# Substitutions in a minibinder against a Roadblock/LC7 protein

The target was a Roadblock/LC7 domain-containing protein from Nitrososphaerota.

Target sequence: MNHQQLIDTIMNNDKNIRFTTICNMVGDIEVTGQSEGIEKFLTTEETKENLESAAQAWLHARKTIAKKIGKGLYTLTAYEKLKRVTVPLEDGFLLLATMDNTCDQTQTIDGILKLVHNHA

Starting binder sequence: SLELELVIAILKFLIEEMKKTEDPEARASLFRTVVIIVEDTGPPEEVKKLYDEAIDIMEELIEERRAQQ

Predicted structure:
Amino acid sequence: MNHQQLIDTIMNNDKNIRFTTICNMVGDIEVTGQSEGIEKFLTTEETKENLESAAQAWLHARKTIAKKIGKGLYTLTAYEKLKRVTVPLEDGFLLLATMDNTCDQTQTIDGILKLVHNHA
Amino acid sequence: SLELELVIAILKFLIEEMKKTEDPEARASLFRTVVIIVEDTGPPEEVKKLYDEAIDIMEELIEERRAQQ
């Protein structure tokens, strides 16, 4: 499944997901999906900055943390208004998704991971 | 083993190509190939060291791009 199909499937499977994007490991956006009618909190430039920071954190984790405690599976960052998940893809891209604070974060994250791994 | 020696040679080649290219997207594409190879092979020590080197190149690229903004 290509990256656009993956994003579309993720967004259709869980209505709590506000925004999903896939970028390369320097944060350059490849594809994006946005829920209809959902207010966009960040500008495109703010999104690029956040993707660069996420990519950098994953590069650092691969060097140090993964050698001791294993491969990183995902990150979760919770803000007052939303939650953000990042997932390293097997093809070396990075997926970022944002979700409503009211969702069952465990269920939403497990859904994303299942879809990502089923397309590997 | 012969398969490991081939993997090491391919990774060294990819790393040298990453160093030569100035295009961030091309460098990211080469790095993605490194990721695929490393995660498929499970990493003996020399493969881990090559992976670290490729990661350093990508970290430097991100830092350079931020400095230009």
């Amino acid at each position: 499944m290509n990256h656009q199909q993956l994003i579309d499937t993720i967004m259709n499977n869980d209505k709590n997901i506000r925004f999903t994007t896939i970028c390369n490991m320097v944060g350059d956006i490849e594809v994006t999906g946005q829920s209809e009618g959902i207010e966009k909190f960040l500008t495109t430039e703010e999104t690029k900055e956040n993707l660069e920071s996420a990519a950098q954190a994953w590069l650092h984790a691969r060097k140090t943390i993964a050698k001791k405690i294993g491969k990183g599976l995902y990150t979760l960052t919770a803000y007052e208004k939303l939650k953000r998940v990042t997932v390293p893809l097997e093809d070396g891209f990075l997926l970022l998704a944002t979700m409503d604070n009211t969702c069952d974060q465990t269920q939403t994250i497990d859904g994303i991971l299942k879809l990502v791994h089923n397309h590997a | 083993s012969l398969e490991l020696e081939l993997v090491i040679a391919i990774l060294k080649f990819l790393i040298e190509e990453m160093k030569k290219t100035e295009d961030p997207e091309a460098r990211a594409s080469l790095f993605r190939t490194v990721v695929i190879i490393v995660e498929d092979t499970g990493p003996p020590e020399e493969v881990k060291k090559l992976y670290d080197e490729a990661i350093d190149i990508m970290e430097e690229l991100i830092e350079e791009r931020r400095a230009q903004q």

All structures and effects reported here came from computational prediction, and none was measured.

## 1. Position 48

The predicted effect of serine in place of the binder's Lys48 was stronger binding. The lysine, in helix 3, had no consistent partner, while serine just grazed the target's Lys67. Removing a positive charge near that lysine may have mattered more than the faint contact. This design became the reference, the running best against which the next trial was compared.

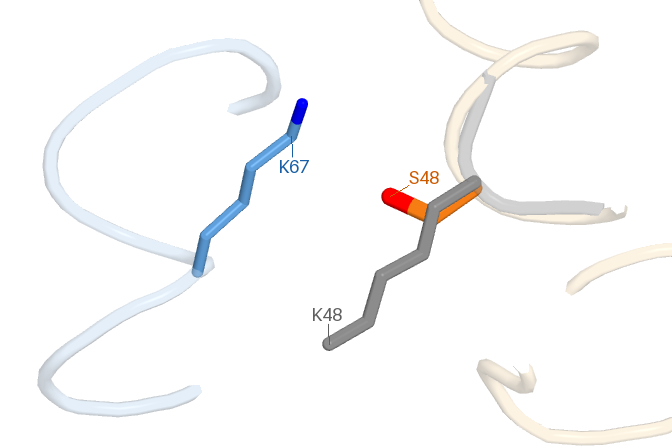
Serine in place of Lys48 beside the target's Lys67, with the old side chain gray, the new one orange and target residues blue. Each close-up shows one of several predicted models, with close polar atoms joined by dashes; a bond that most other predictions lack is treated as absent in the text.

## 2. Position 51

Leucine in place of Tyr51 hurt predicted binding. The helix 3 tyrosine had brushed the target's Arg62, and the shorter leucine made no lasting contact. A new salt bridge from the binder's Glu39 to Arg62 apparently did not compensate, and tyrosine stayed.

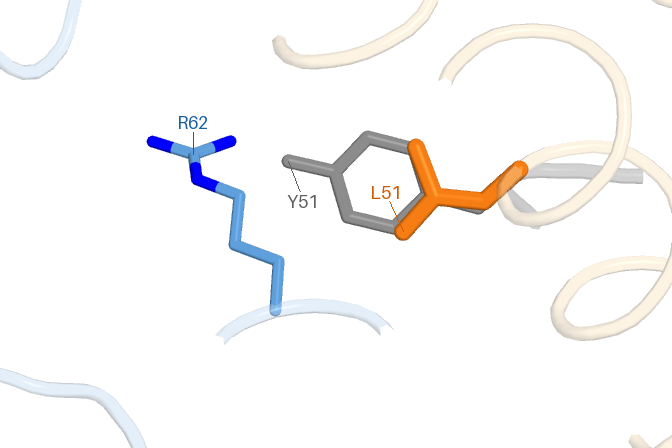
Leucine in place of Tyr51, with the target's Arg62.

## 3. Position 25

With glutamine in place of Glu25, the modelled complex was about as stable as before. This helix 2 residue kept its hydrogen bond to the target's Asn24 and traded a like-charge approach to Asp28 for another hydrogen bond. The chemistry looked more favorable but brought no clear gain, so the reference stood.

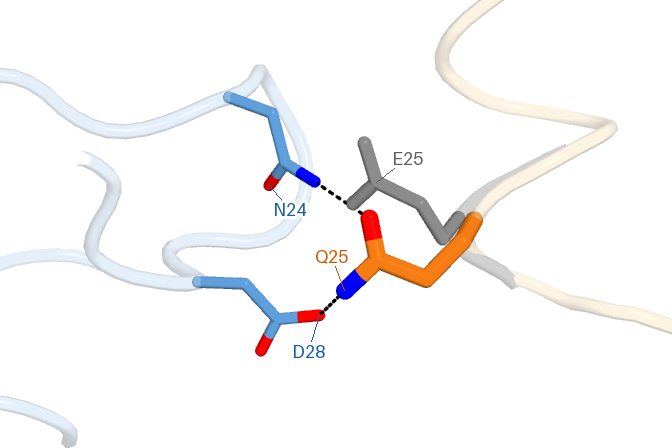
Glutamine in place of Glu25, with the target's Asn24 and Asp28.

## 4. Position 43

Glutamate in place of Pro43 tightened the binder's predicted hold. The loop proline had no regular contact, whereas glutamate formed a salt bridge with the target's Lys67, and the binder's Glu39 gained one with Lys71. An acid seemed to suit this basic patch, and the design became the reference.

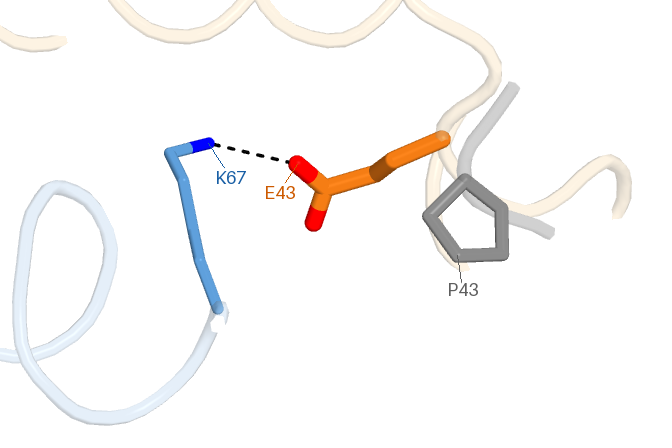
Glutamate in place of Pro43, with the target's Lys67.

## 5. Positions 59 and 62

Arginine in place of Glu59 and valine in place of Ile62, both in helix 3, were predicted to give much weaker binding. Arginine gained a hydrogen bond to the target's His60 but replaced a salt bridge to Lys63 with a like-charge encounter. Valine lost contact with the target's Glu52, and the binder's Glu63 and Arg66 lost hydrogen bonds. Either substitution could have been responsible, and neither was kept.

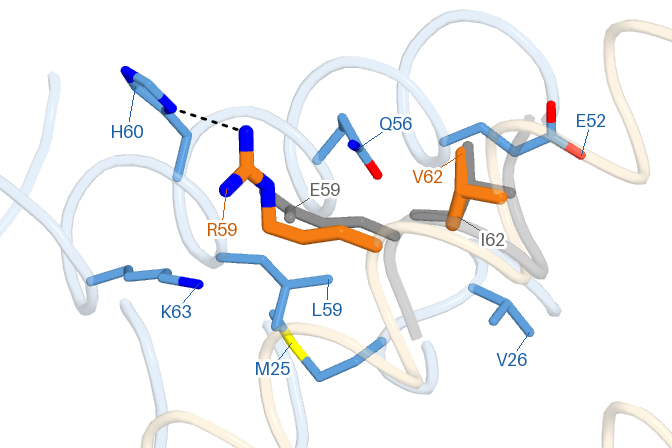
Arginine in place of Glu59 and valine in place of Ile62, with target residues including Val26, Glu52, His60 and Lys63.

## 6. Positions 51 and 63

Histidine in place of Tyr51, with aspartate in place of Glu63, was roughly neutral for predicted binding. Histidine lay against the target's Arg62 and hydrogen-bonded to it, while aspartate preserved the bond to Gln56. The binder's Arg66 lost its bond to the target's Ser53, perhaps offsetting any gain. The reference was unchanged.

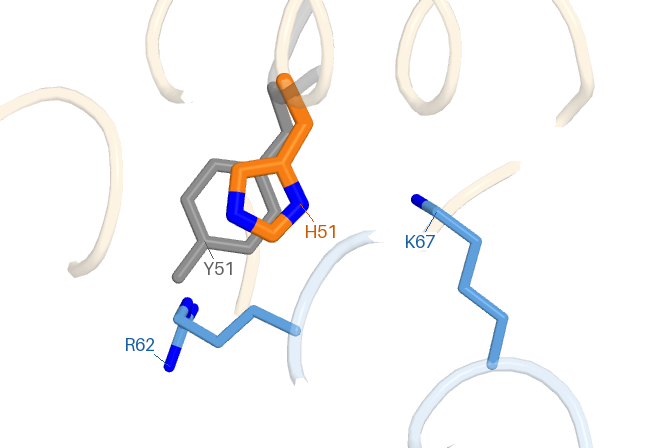
Histidine in place of Tyr51, with the target's Arg62 and Lys67.

## 7. Position 65

Once the binder acquired tyrosine in place of Arg65, the computed complex was less stable. The helix 3 arginine had formed a salt bridge with the target's Asp28. Tyrosine offered a neutral hydrogen bond there and leaned on Val26, while the binder's Glu39 lost its bridge to Lys71. The charge pairs were probably worth more than the added packing, and arginine stayed.

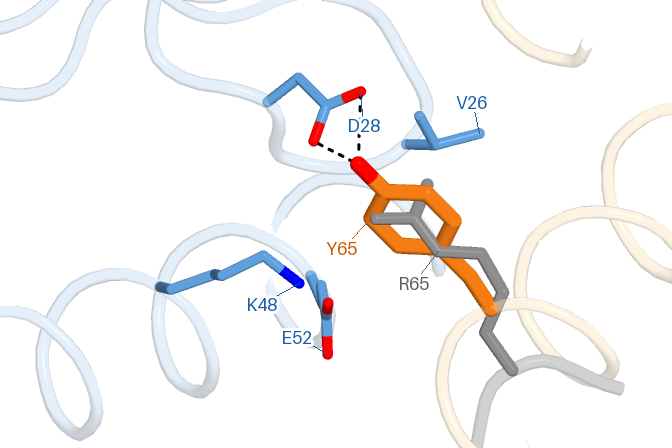
Tyrosine in place of Arg65, with target residues including Val26 and Asp28.

## 8. Position 31

Methionine in place of Phe31 left the predicted hold far looser. From helix 2, the ring had rested against both Met25 and Leu59 of the target, but methionine reached only Met25. Hydrophobic character alone seemed insufficient, and the substitution was dropped.

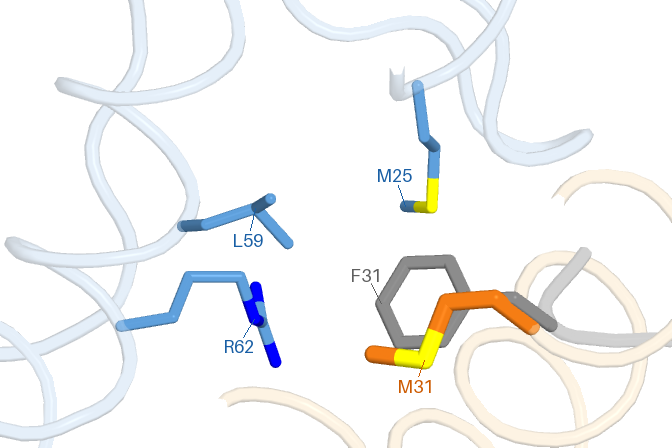
Methionine in place of Phe31, with the target's Met25, Leu59 and Arg62.

## 9. Position 66

Lysine in place of Arg66 was expected to make binding neither stronger nor weaker. Late in helix 3, arginine had bridged to the target's Glu52 and hydrogen-bonded to Ser53 and Gln56. Lysine kept only the Gln56 bond, suggesting that the others added little. The reference retained arginine.

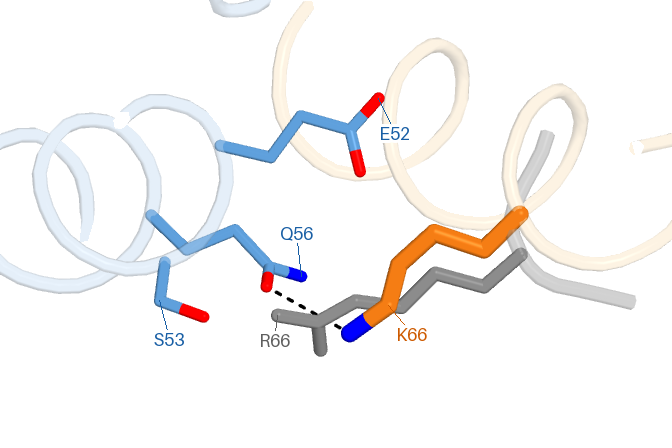
Lysine in place of Arg66, with the target's Glu52, Ser53 and Gln56.

## 10. Position 31

Glutamine in place of Phe31 hurt predicted binding. Like methionine, it met the target's Met25 but missed Leu59, and the binder's Ile36 also came away from Asp91. The contacts did not explain why this polar residue cost less than methionine. It was not adopted.

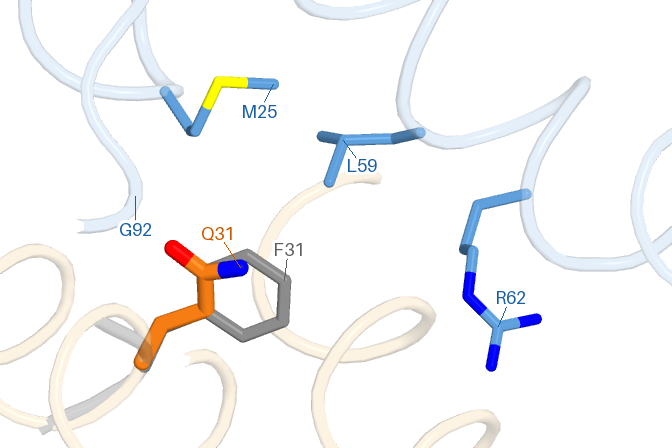
Glutamine in place of Phe31, with target residues including Met25 and Leu59.

## 11. Position 31

With asparagine in place of Phe31, the modelled complex was much less stable. The short amide scarcely reached the target's Met25 and lost Leu59, presumably leaving that hydrophobic surface poorly covered. The binder's Ile36 again parted from Asp91, and phenylalanine stayed.

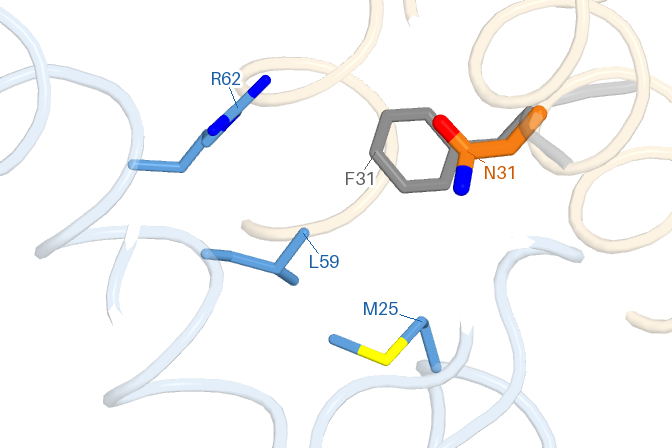
Asparagine in place of Phe31, with the target's Met25, Leu59 and Arg62.

## 12. Positions 32 and 51

Serine in place of Arg32, together with leucine in place of Tyr51, made the predicted hold far tighter. The helix 2 arginine had lain across the target's Gly92 and Phe93, whereas serine hydrogen-bonded to the backbone of Asp91. Leucine now sat against the target's Arg62. The binder's Val35 and Glu39 gained packing with Asp91 and Glu90, its Glu43 switched from Lys67 to Arg62, and its Glu25 lost the bond to Asn24.

The smaller residue may have let helix 2 settle against the target's loop. Leucine alone had been unfavorable on an earlier reference, but serine was never tried alone, so the gain belonged to the pair. This design became the reference.

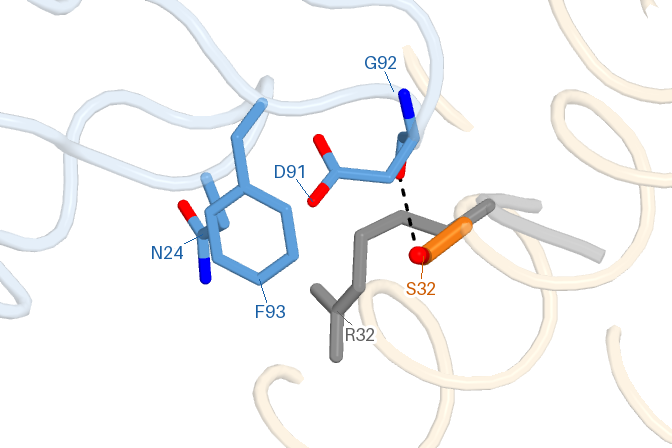
Serine in place of Arg32, with the target's Asn24, Asp91, Gly92 and Phe93.

## 13. Positions 32, 48 and 65

Valine in place of Ser32, glutamate in place of Ser48 and isoleucine in place of Arg65 were together predicted to give far weaker binding. The binder shifted on the target. Valine, lacking a hydroxyl, lost the bond to Asp91 and lay against Asn24 and Val26. Glutamate exchanged a hydrogen bond to Lys67 for a bridge to Arg62, and isoleucine gave up the Asp28 bridge. No single cause could be separated, and all were discarded.

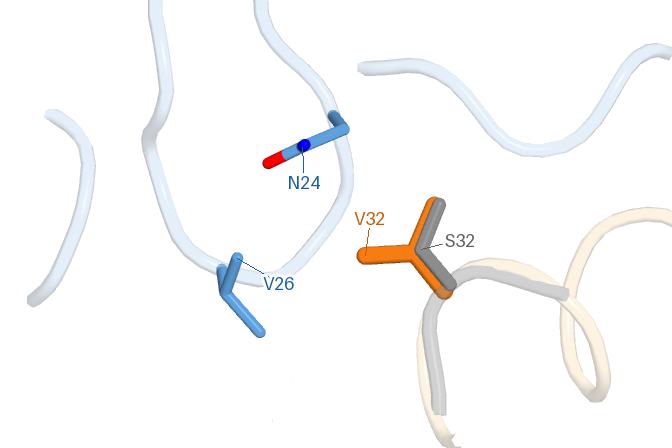
Valine in place of Ser32, with the target's Asn24 and Val26 and the old binder laid onto the new pose.

## 14. Position 31

Asparagine in place of Phe31, tried on the newer reference, hurt predicted binding again, though less severely. It only skimmed the target's Met25 and Gly92 and missed Leu59. The ring still appeared necessary and was retained.

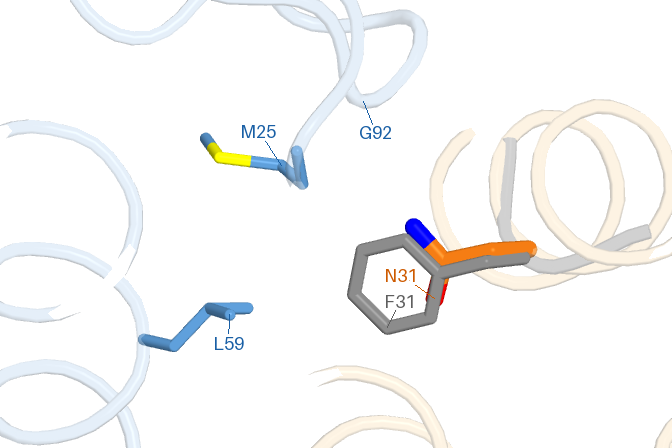
Asparagine in place of Phe31, with the target's Met25, Leu59 and Gly92.

## 15. Position 39

With tyrosine in place of Glu39, the computed complex was far less stable. The helix 2 glutamate had bridged the target's Arg62 and Lys71, while the uncharged ring lay against Asp91 and Gly92. The binder moved, its Phe31 leaving the target's Met25 and its Ser32 losing the backbone bond. The acid probably helped fix the binder's position, and it stayed.

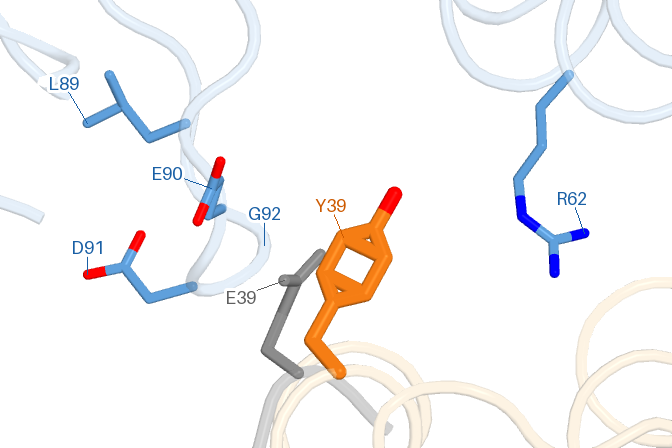
Tyrosine in place of Glu39, with target residues including Arg62, Asp91 and Gly92 and the old binder laid onto the new pose.

## 16. Positions 24, 31 and 59

Alanine in place of Pro24, tyrosine in place of Phe31 and leucine in place of Glu59 tightened the predicted hold. Position 24, in helix 2, had no stable target contact before or after, although alanine generally suits helices. Tyrosine preserved the ring's contacts with the target's Met25 and Leu59. The new leucine gave up the Lys63 salt bridge but nestled against the target's Gln56, Leu59 and His60. That broader packing may have helped, but no substitution was isolated. All three entered the reference.

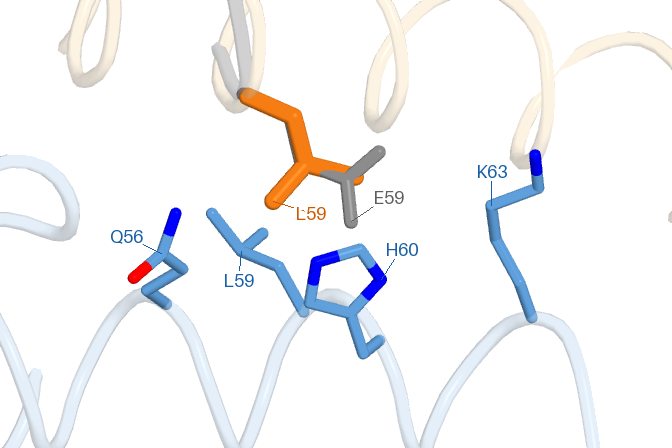
Leucine in place of Glu59, with the target's Gln56, Leu59, His60 and Lys63.

## 17. Positions 43 and 55

With arginine in place of Glu43 and valine in place of Ile55, the predicted effect was much weaker binding. Charge reversal in the loop removed the bridge to the target's Arg62. In helix 3, the shorter valine still met the target's Leu59 and Lys63 but no longer Arg62. Both losses plausibly mattered, and neither substitution was kept.

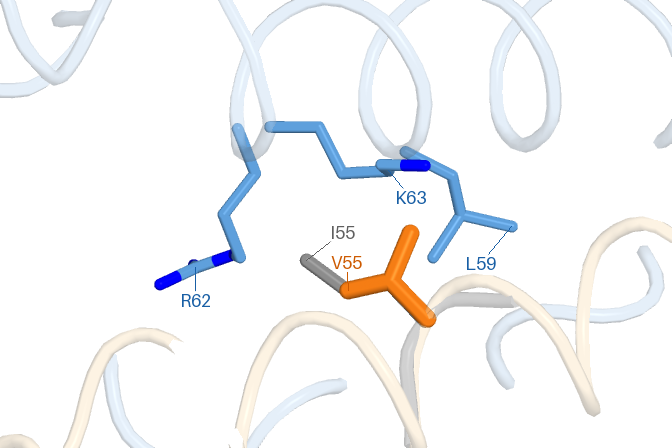
Valine in place of Ile55, with the target's Leu59, Arg62 and Lys63.

## What the predictions favored

The best design came from trial 16 and was predicted to bind far better than the start, with a confidently modelled interface. It carried Ala24, Tyr31, Ser32, Glu43, Ser48, Leu51 and Leu59.

Final binder sequence: SLELELVIAILKFLIEEMKKTEDAEARASLYSTVVIIVEDTGEPEEVSKLLDEAIDIMLELIEERRAQQ

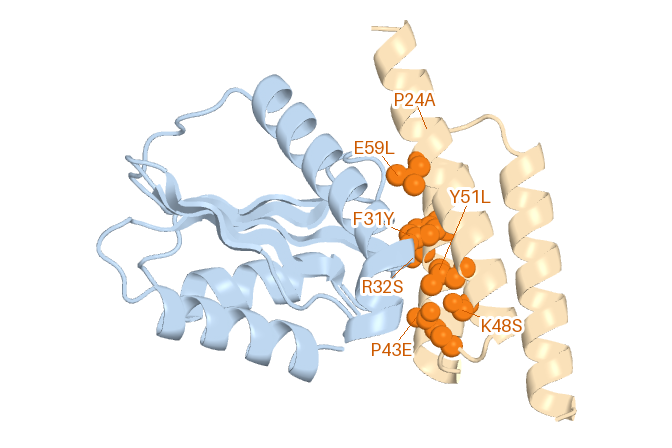
The whole final complex, with the target pale blue, the binder pale orange and side chains differing from the start as orange spheres.

The predictions favored an aromatic ring at binder position 31, spanning the target's Met25 and Leu59. Hydrophobic residues at 55, 58, 59, 61 and 62 covered the surface around the target's Val26 and Leu59, though none was varied alone. Serine at 32, bonded to the target's Asp91 backbone, was favored in combination with leucine at 51.

The target's basic patch of Arg62, Lys67 and Lys71 suited acids at binder positions 39 and 43 and serine over lysine at 48. The target's Asp28 favored arginine at 65, while positions 25 and 66 tolerated conservative substitutions.

The predictions argued against nonaromatic residues at 31 and tyrosine at 39 or 65. They also disfavored combinations that put arginine at 43 or 59, near the target's positive charges, while shortening Ile55 or Ile62.